Reshaping a nanobody against a TIGR02391 family protein

An arginine in a loop of the target, a TIGR02391 family protein, met all three complementarity-determining regions (CDRs) of the starting nanobody. All structures and binding changes described here were computed, and none has been checked by experiment.

Target sequence: MVAFELFAIAHNLNAELSTLGITSKEAENDSSLYDHLIVNESLREKTRELYFDGHYTRVIEEAFKLIDNLVKEKASIAPSSSLTGSKLMQMAFSRERPLLRLNQGSSASEADEQLGYMQLFAGCMTGVRNPRAHDANWKDSKMQALQLLVFAEHLIEKVEMAQINEL

Starting nanobody: QVQLVESGGGLVQAGGSLRLSCTASGYNGNFDSMAWYRQAPGKERELVAAIFVEGRTKYADSVKGRFTISRDNTKNTVSLQMDSLKPEDTAVYYCNAIILNTELLTEEQFWGQGTQVTVSS

With each chain numbered sequentially, rather than by an antibody scheme, that arginine was R97. Beside it in the target lay S94 and E96, while nearby helices presented K87, Q90, M91, Q119 and A122. The nanobody hydrogen-bonded to R97 through S33 and N96, paired its D32 with K87, and laid CDR3 across the helices. Each step made several replacements in the template, the best nanobody up to that point, and was judged against it.

The first step combined Y59->A, T102->A and L105->S, and predicted binding was reduced. In CDR3, L105 had rested against target Q90, Q119 and A122, which the small, polar serine hardly reached. A102 traded packing against target K87 for a backbone hydrogen bond to Q90, while position 59 stayed peripheral. Lost CDR3 packing was the likeliest cost, and the starting design remained the template.

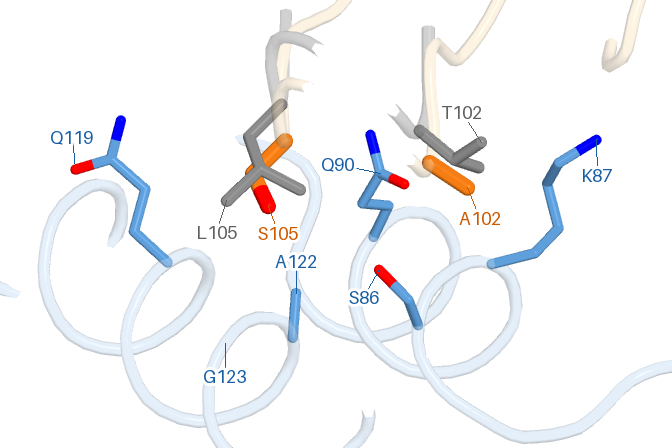
L105->S and T102->A near target K87, Q90, Q119 and A122, with old side chains gray, new ones orange and target residues blue. Each close-up shows one of several predicted models, with close polar atoms joined by dashes; the text follows the consensus of the predictions, so the two can differ.

Step two made D32->S, S33->E and M34->F in CDR1, greatly reducing predicted binding. The complex could not be modelled with confidence, so the new contacts were unknown. Serine could not have kept the salt bridge from D32 to target K87, but its share of the loss was unclear.

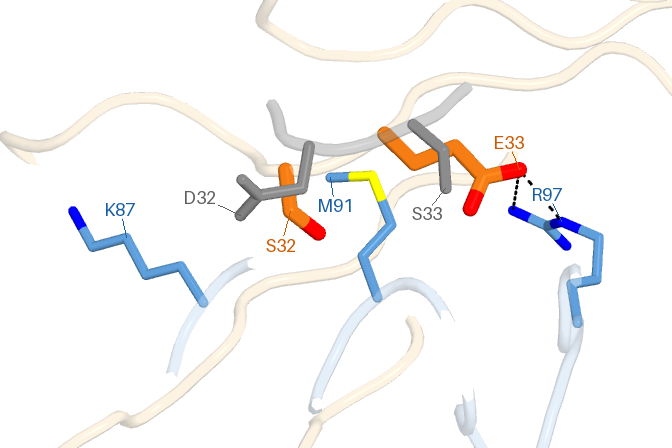
S33->E and D32->S beside target K87, M91 and R97.

In step three, L100->F and L105->I improved predicted binding. Binder L100 had covered target Q90 and M91, and the broader phenylalanine ring also reached K87 and S94. I105 kept the leucine's partners and added target M118. Methionine and the carbon stems of lysine and glutamine offer considerable nonpolar surface, which the new pair probably covered more fully. Both replacements entered the template.

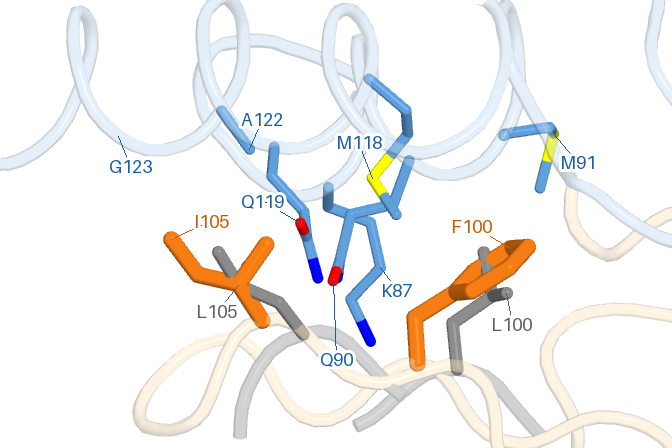
L105->I and L100->F among target K87, Q90, M91, M118, Q119 and A122.

With S33->E, Y59->G and T102->Y in step four, predicted binding fell sharply. E33 turned the hydrogen bond with target R97 into a salt bridge, and Y102 lay against K87 and Q90 instead of S86 and K87. However, binder D32 lost both its packing and its salt bridge with K87. The larger side chains may have displaced CDR1, and glycine may have loosened CDR2.

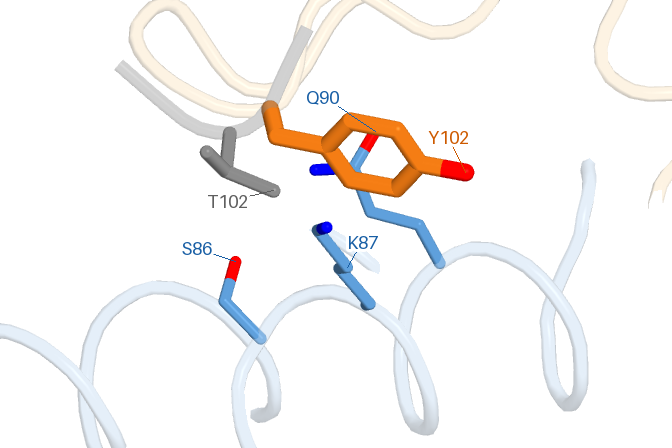
T102->Y with target S86, K87 and Q90.

Step five brought S33->R, Y59->I and I105->L, and predicted binding was strongly reduced. No reliable model of the complex emerged. An arginine in place of the serine that bonded to target R97 could have caused both crowding and repulsion, although the step also undid part of step three.

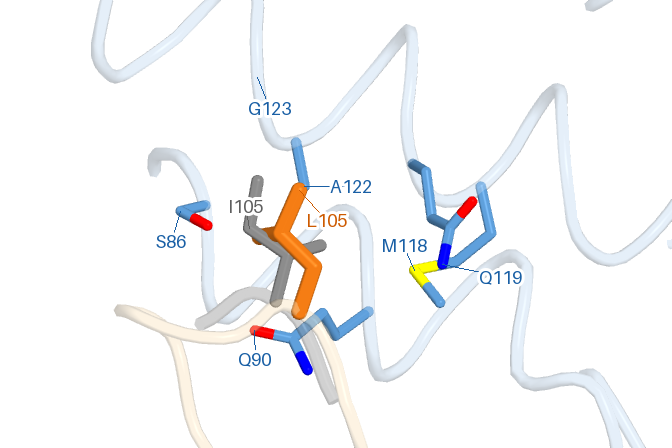
I105->L near target Q90, M118, Q119 and A122.

S33->D, A35->V and F100->L, in step six, produced a large drop in predicted binding. D33 formed a salt bridge with target R97, and V35 touched that arginine as alanine had. Leucine gave up the ring's reach to target K87 and S94, while framework residues Y37 and L47 lost their contacts with E96 and R97, respectively. These losses apparently outweighed the new charge pair.

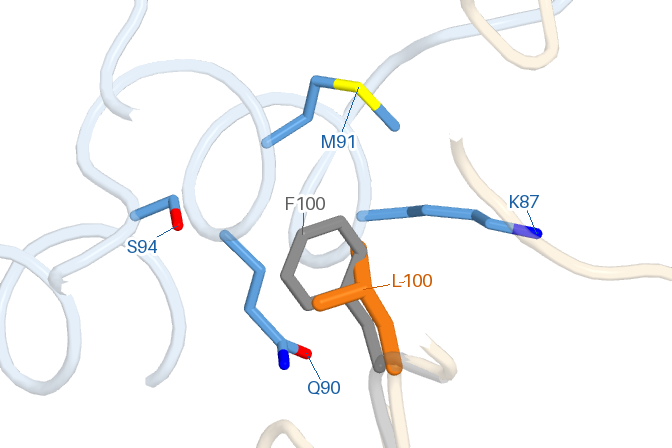
F100->L against target K87, Q90, M91 and S94.

Step seven combined S33->D, E54->D and I98->L, and predicted binding improved. In CDR2, the shorter D54 settled against target M91, and neighbouring V53 gained contact with L83 and M91. L98 lay against target E96 and R97 as isoleucine had, whereas D33 lost the serine's hydrogen bond and only grazed R97. The gain may therefore have come from seating CDR2 on hydrophobic surface. All three replacements were carried forward.

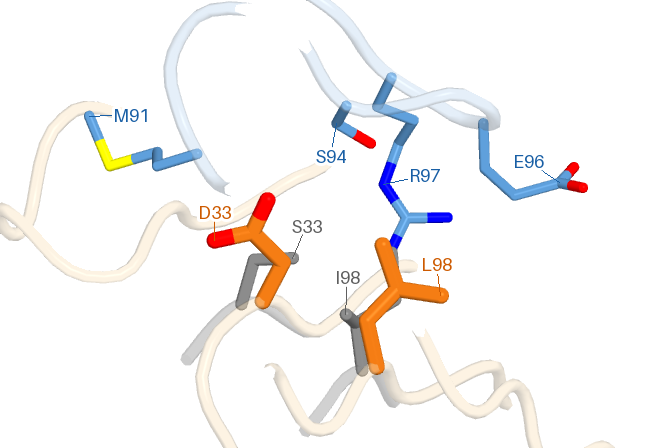
I98->L and S33->D around target M91, S94, E96 and R97.

With V53->L, L104->E and T106->S in step eight, predicted binding improved. The longer L53 kept target L83 and M91 and extended to K87, and binder F100 gained a backbone hydrogen bond to that lysine. In CDR3, position 104 had no persistent partner before or after, and S106 preserved a backbone hydrogen bond to target Q90. Better filling of the hydrophobic patch was a plausible cause, though L53 was never tested alone. This design became the template.

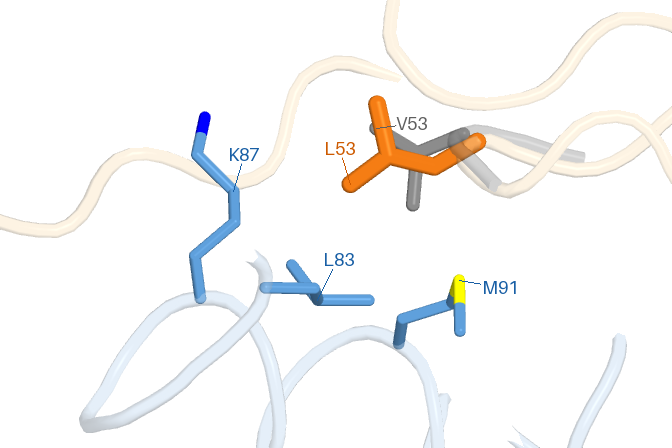
V53->L beside target L83, K87 and M91.

Step nine, N101->D and E108->D, left predicted binding essentially unchanged. Binder position 101 only brushed target Q90 in either form, and 108 made no lasting contact. These CDR3 side chains seemed to have little at stake, and the template stayed as it was.

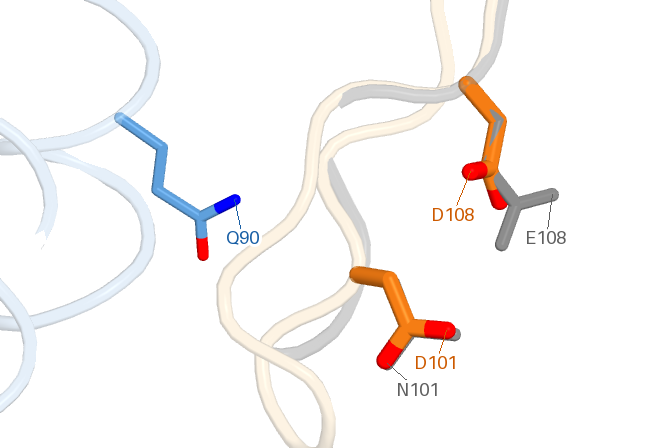
N101->D and E108->D with target Q90.

After R56->N, Y59->F and S106->Q in step ten, predicted binding was about the same. In CDR2, N56 hydrogen-bonded to the target backbone at S76 instead of A75 and gave up the arginine's contact with L99. Binder positions 106, 100 and 105 lost backbone hydrogen bonds, but F52, D54 and I105 gained packing against target M91, I77 and Q90, respectively. The changes may have cancelled out, and none was kept.

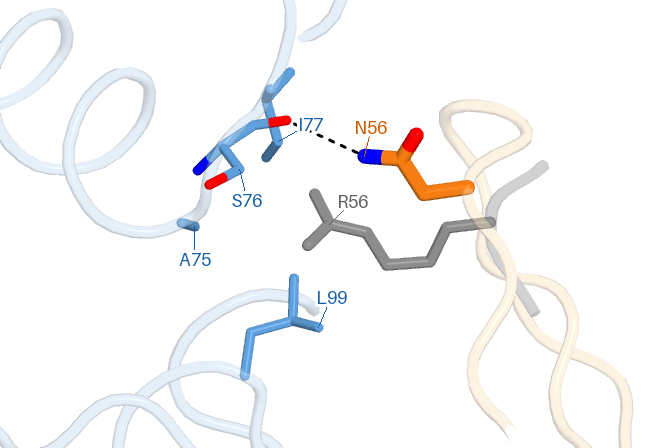
R56->N near target A75, S76, I77 and L99.

Step eleven made L98->N and E107->Y in CDR3, and predicted binding was greatly reduced. The nanobody could not be placed reliably. In the template, L98 had lain against target E96 and R97, while E107 hydrogen-bonded to S94 and the backbone of R95 and E96. Asparagine offers less nonpolar surface and tyrosine cannot mimic a carboxylate, so either could have weakened the hold on this loop.

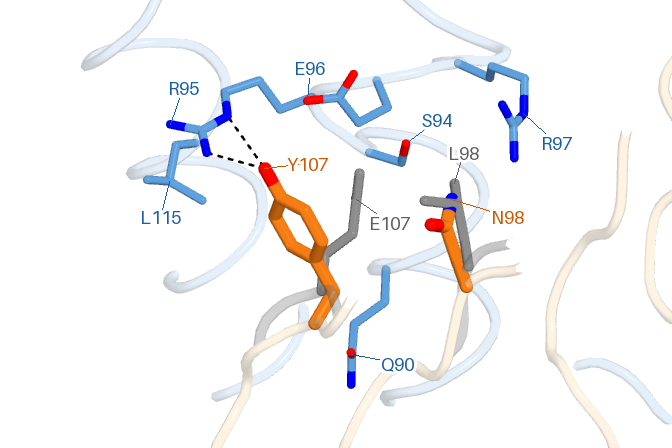
E107->Y and L98->N along target S94, R95, E96 and R97.

In step twelve, D33->N, N101->D and Q109->A reduced predicted binding. N33 gained a hydrogen bond to target R97, but alanine largely withdrew from E96, against which Q109 had rested. Binder E107 also came close to the like charge of E96. Since D101 had been tolerated in step nine, the disturbance around this acidic target residue was a reasonable suspect.

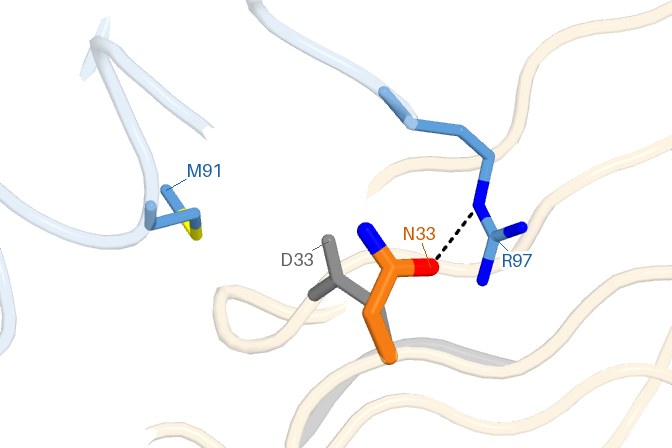
D33->N beside target M91 and R97.

Step thirteen paired L53->R with Y59->P in CDR2, and predicted binding dropped steeply. Arginine gave up the leucine's packing against target L83, K87 and M91 and put a positive charge near K87, probably a poor match on both counts. Position 59 still only skimmed target L167, but proline might have distorted the backbone, and binder R56 lost contact with L99.

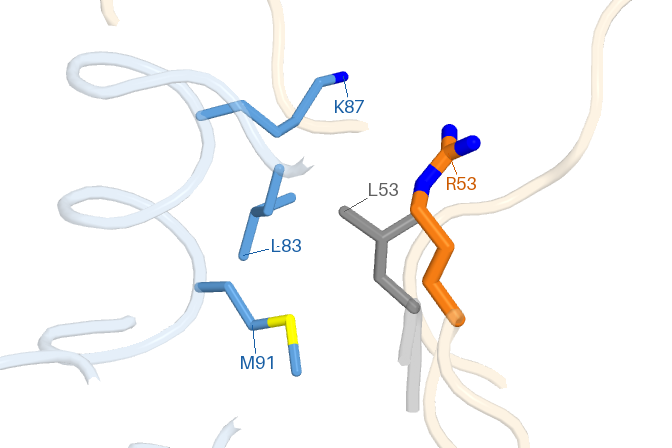
L53->R among target L83, K87 and M91.

D32->E, F52->Y and F100->M followed in step fourteen, strongly reducing predicted binding. E32 kept the salt bridge to target K87 without the packing, and M100 covered only Q90 and M91. Y52 gained a hydrogen bond to the backbone of target R97, and binder D33 formed a salt bridge with its side chain, yet L53 came away from L83, K87 and M91. The nanobody appeared to have gained polar contacts at the expense of more valuable packing.

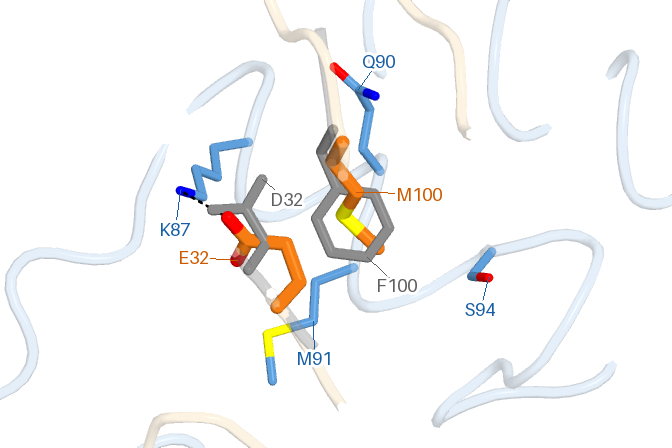
F100->M and D32->E with target K87, Q90, M91 and S94.

Step fifteen introduced D54->W and L98->E, with a large reduction in predicted binding. Tryptophan spread over target I77, L83 and M91, but binder L53 lost its own packing, as though crowded out. E98 exchanged nonpolar contact with target E96 and R97 for a salt bridge to R97, which binder D33 also engaged. Stripping water from two carboxylates may have cost more than the pairing returned.

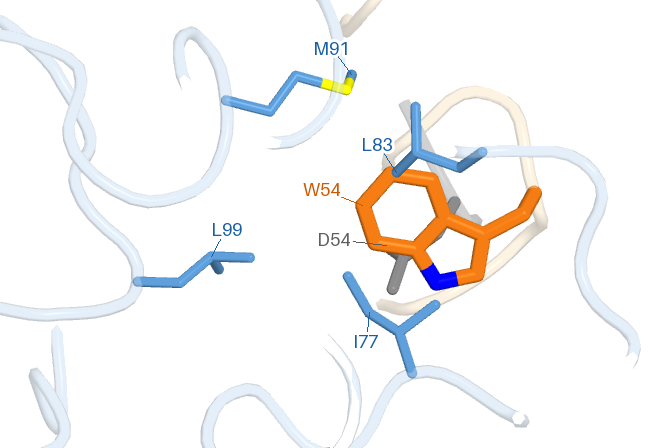
D54->W near target I77, L83, M91 and L99.

In step sixteen, D33->P and L98->I lowered predicted binding substantially. P33 made only glancing contact with target R97, and I98 kept R97 but lost E96. Binder A35 and L47 also parted from R97, and L53 from L83. Isoleucine had served in earlier templates, so a proline-induced change in CDR1 seemed the likelier cause.

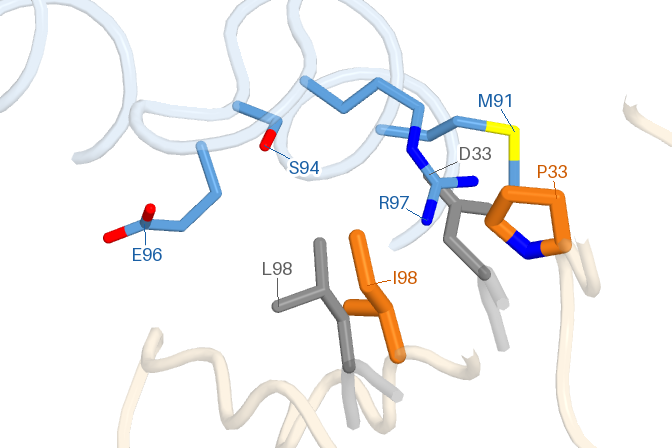
L98->I and D33->P around target M91, S94, E96 and R97.

The best design overall was the template from step eight, with predicted binding greatly improved over the start. It carried S33->D, V53->L, E54->D, I98->L, L100->F, L104->E, L105->I and T106->S.

Final nanobody: QVQLVESGGGLVQAGGSLRLSCTASGYNGNFDDMAWYRQAPGKERELVAAIFLDGRTKYADSVKGRFTISRDNTKNTVSLQMDSLKPEDTAVYYCNALIFNTEEISEEQFWGQGTQVTVSS

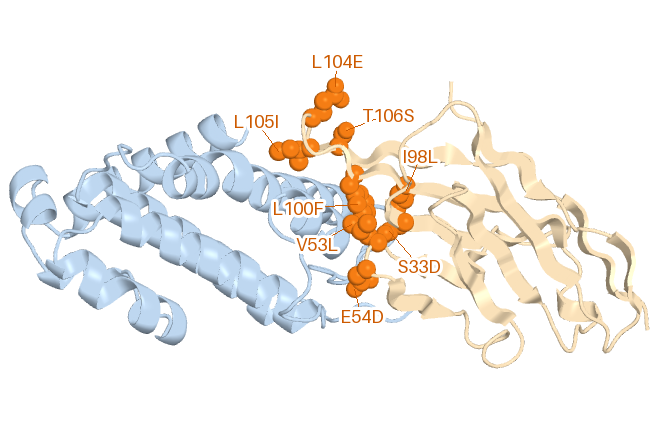
The whole final complex, with the target pale blue, the nanobody pale orange and side chains that differ from the start as orange spheres.

Taken together, the predictions favored close nonpolar coverage of target L83, K87, Q90 and M91, although grouped replacements left individual contributions uncertain. On the binder, that meant leucine at 53 beside a small residue at 54, phenylalanine at 100, and an aliphatic side chain such as isoleucine at 105 reaching target Q119 and A122. D32 supplied both charge and packing at K87. The target loop around R97 was held by nonpolar A35, L47, F52 and L98, by hydrogen bonds from Y37, N96 and E107, and by Q109 resting against E96.

The predictions argued against a positive charge at binder position 53, smaller side chains at 100 or 105, polar ones at 98, and long side chains or proline at 33. Nor did they reward charge pairing with target R97: every variant that formed a salt bridge to it lost packing elsewhere and was predicted to bind far less well. The favored nanobody surrounded that arginine with packing and neutral hydrogen bonds while staying seated on the patch around M91.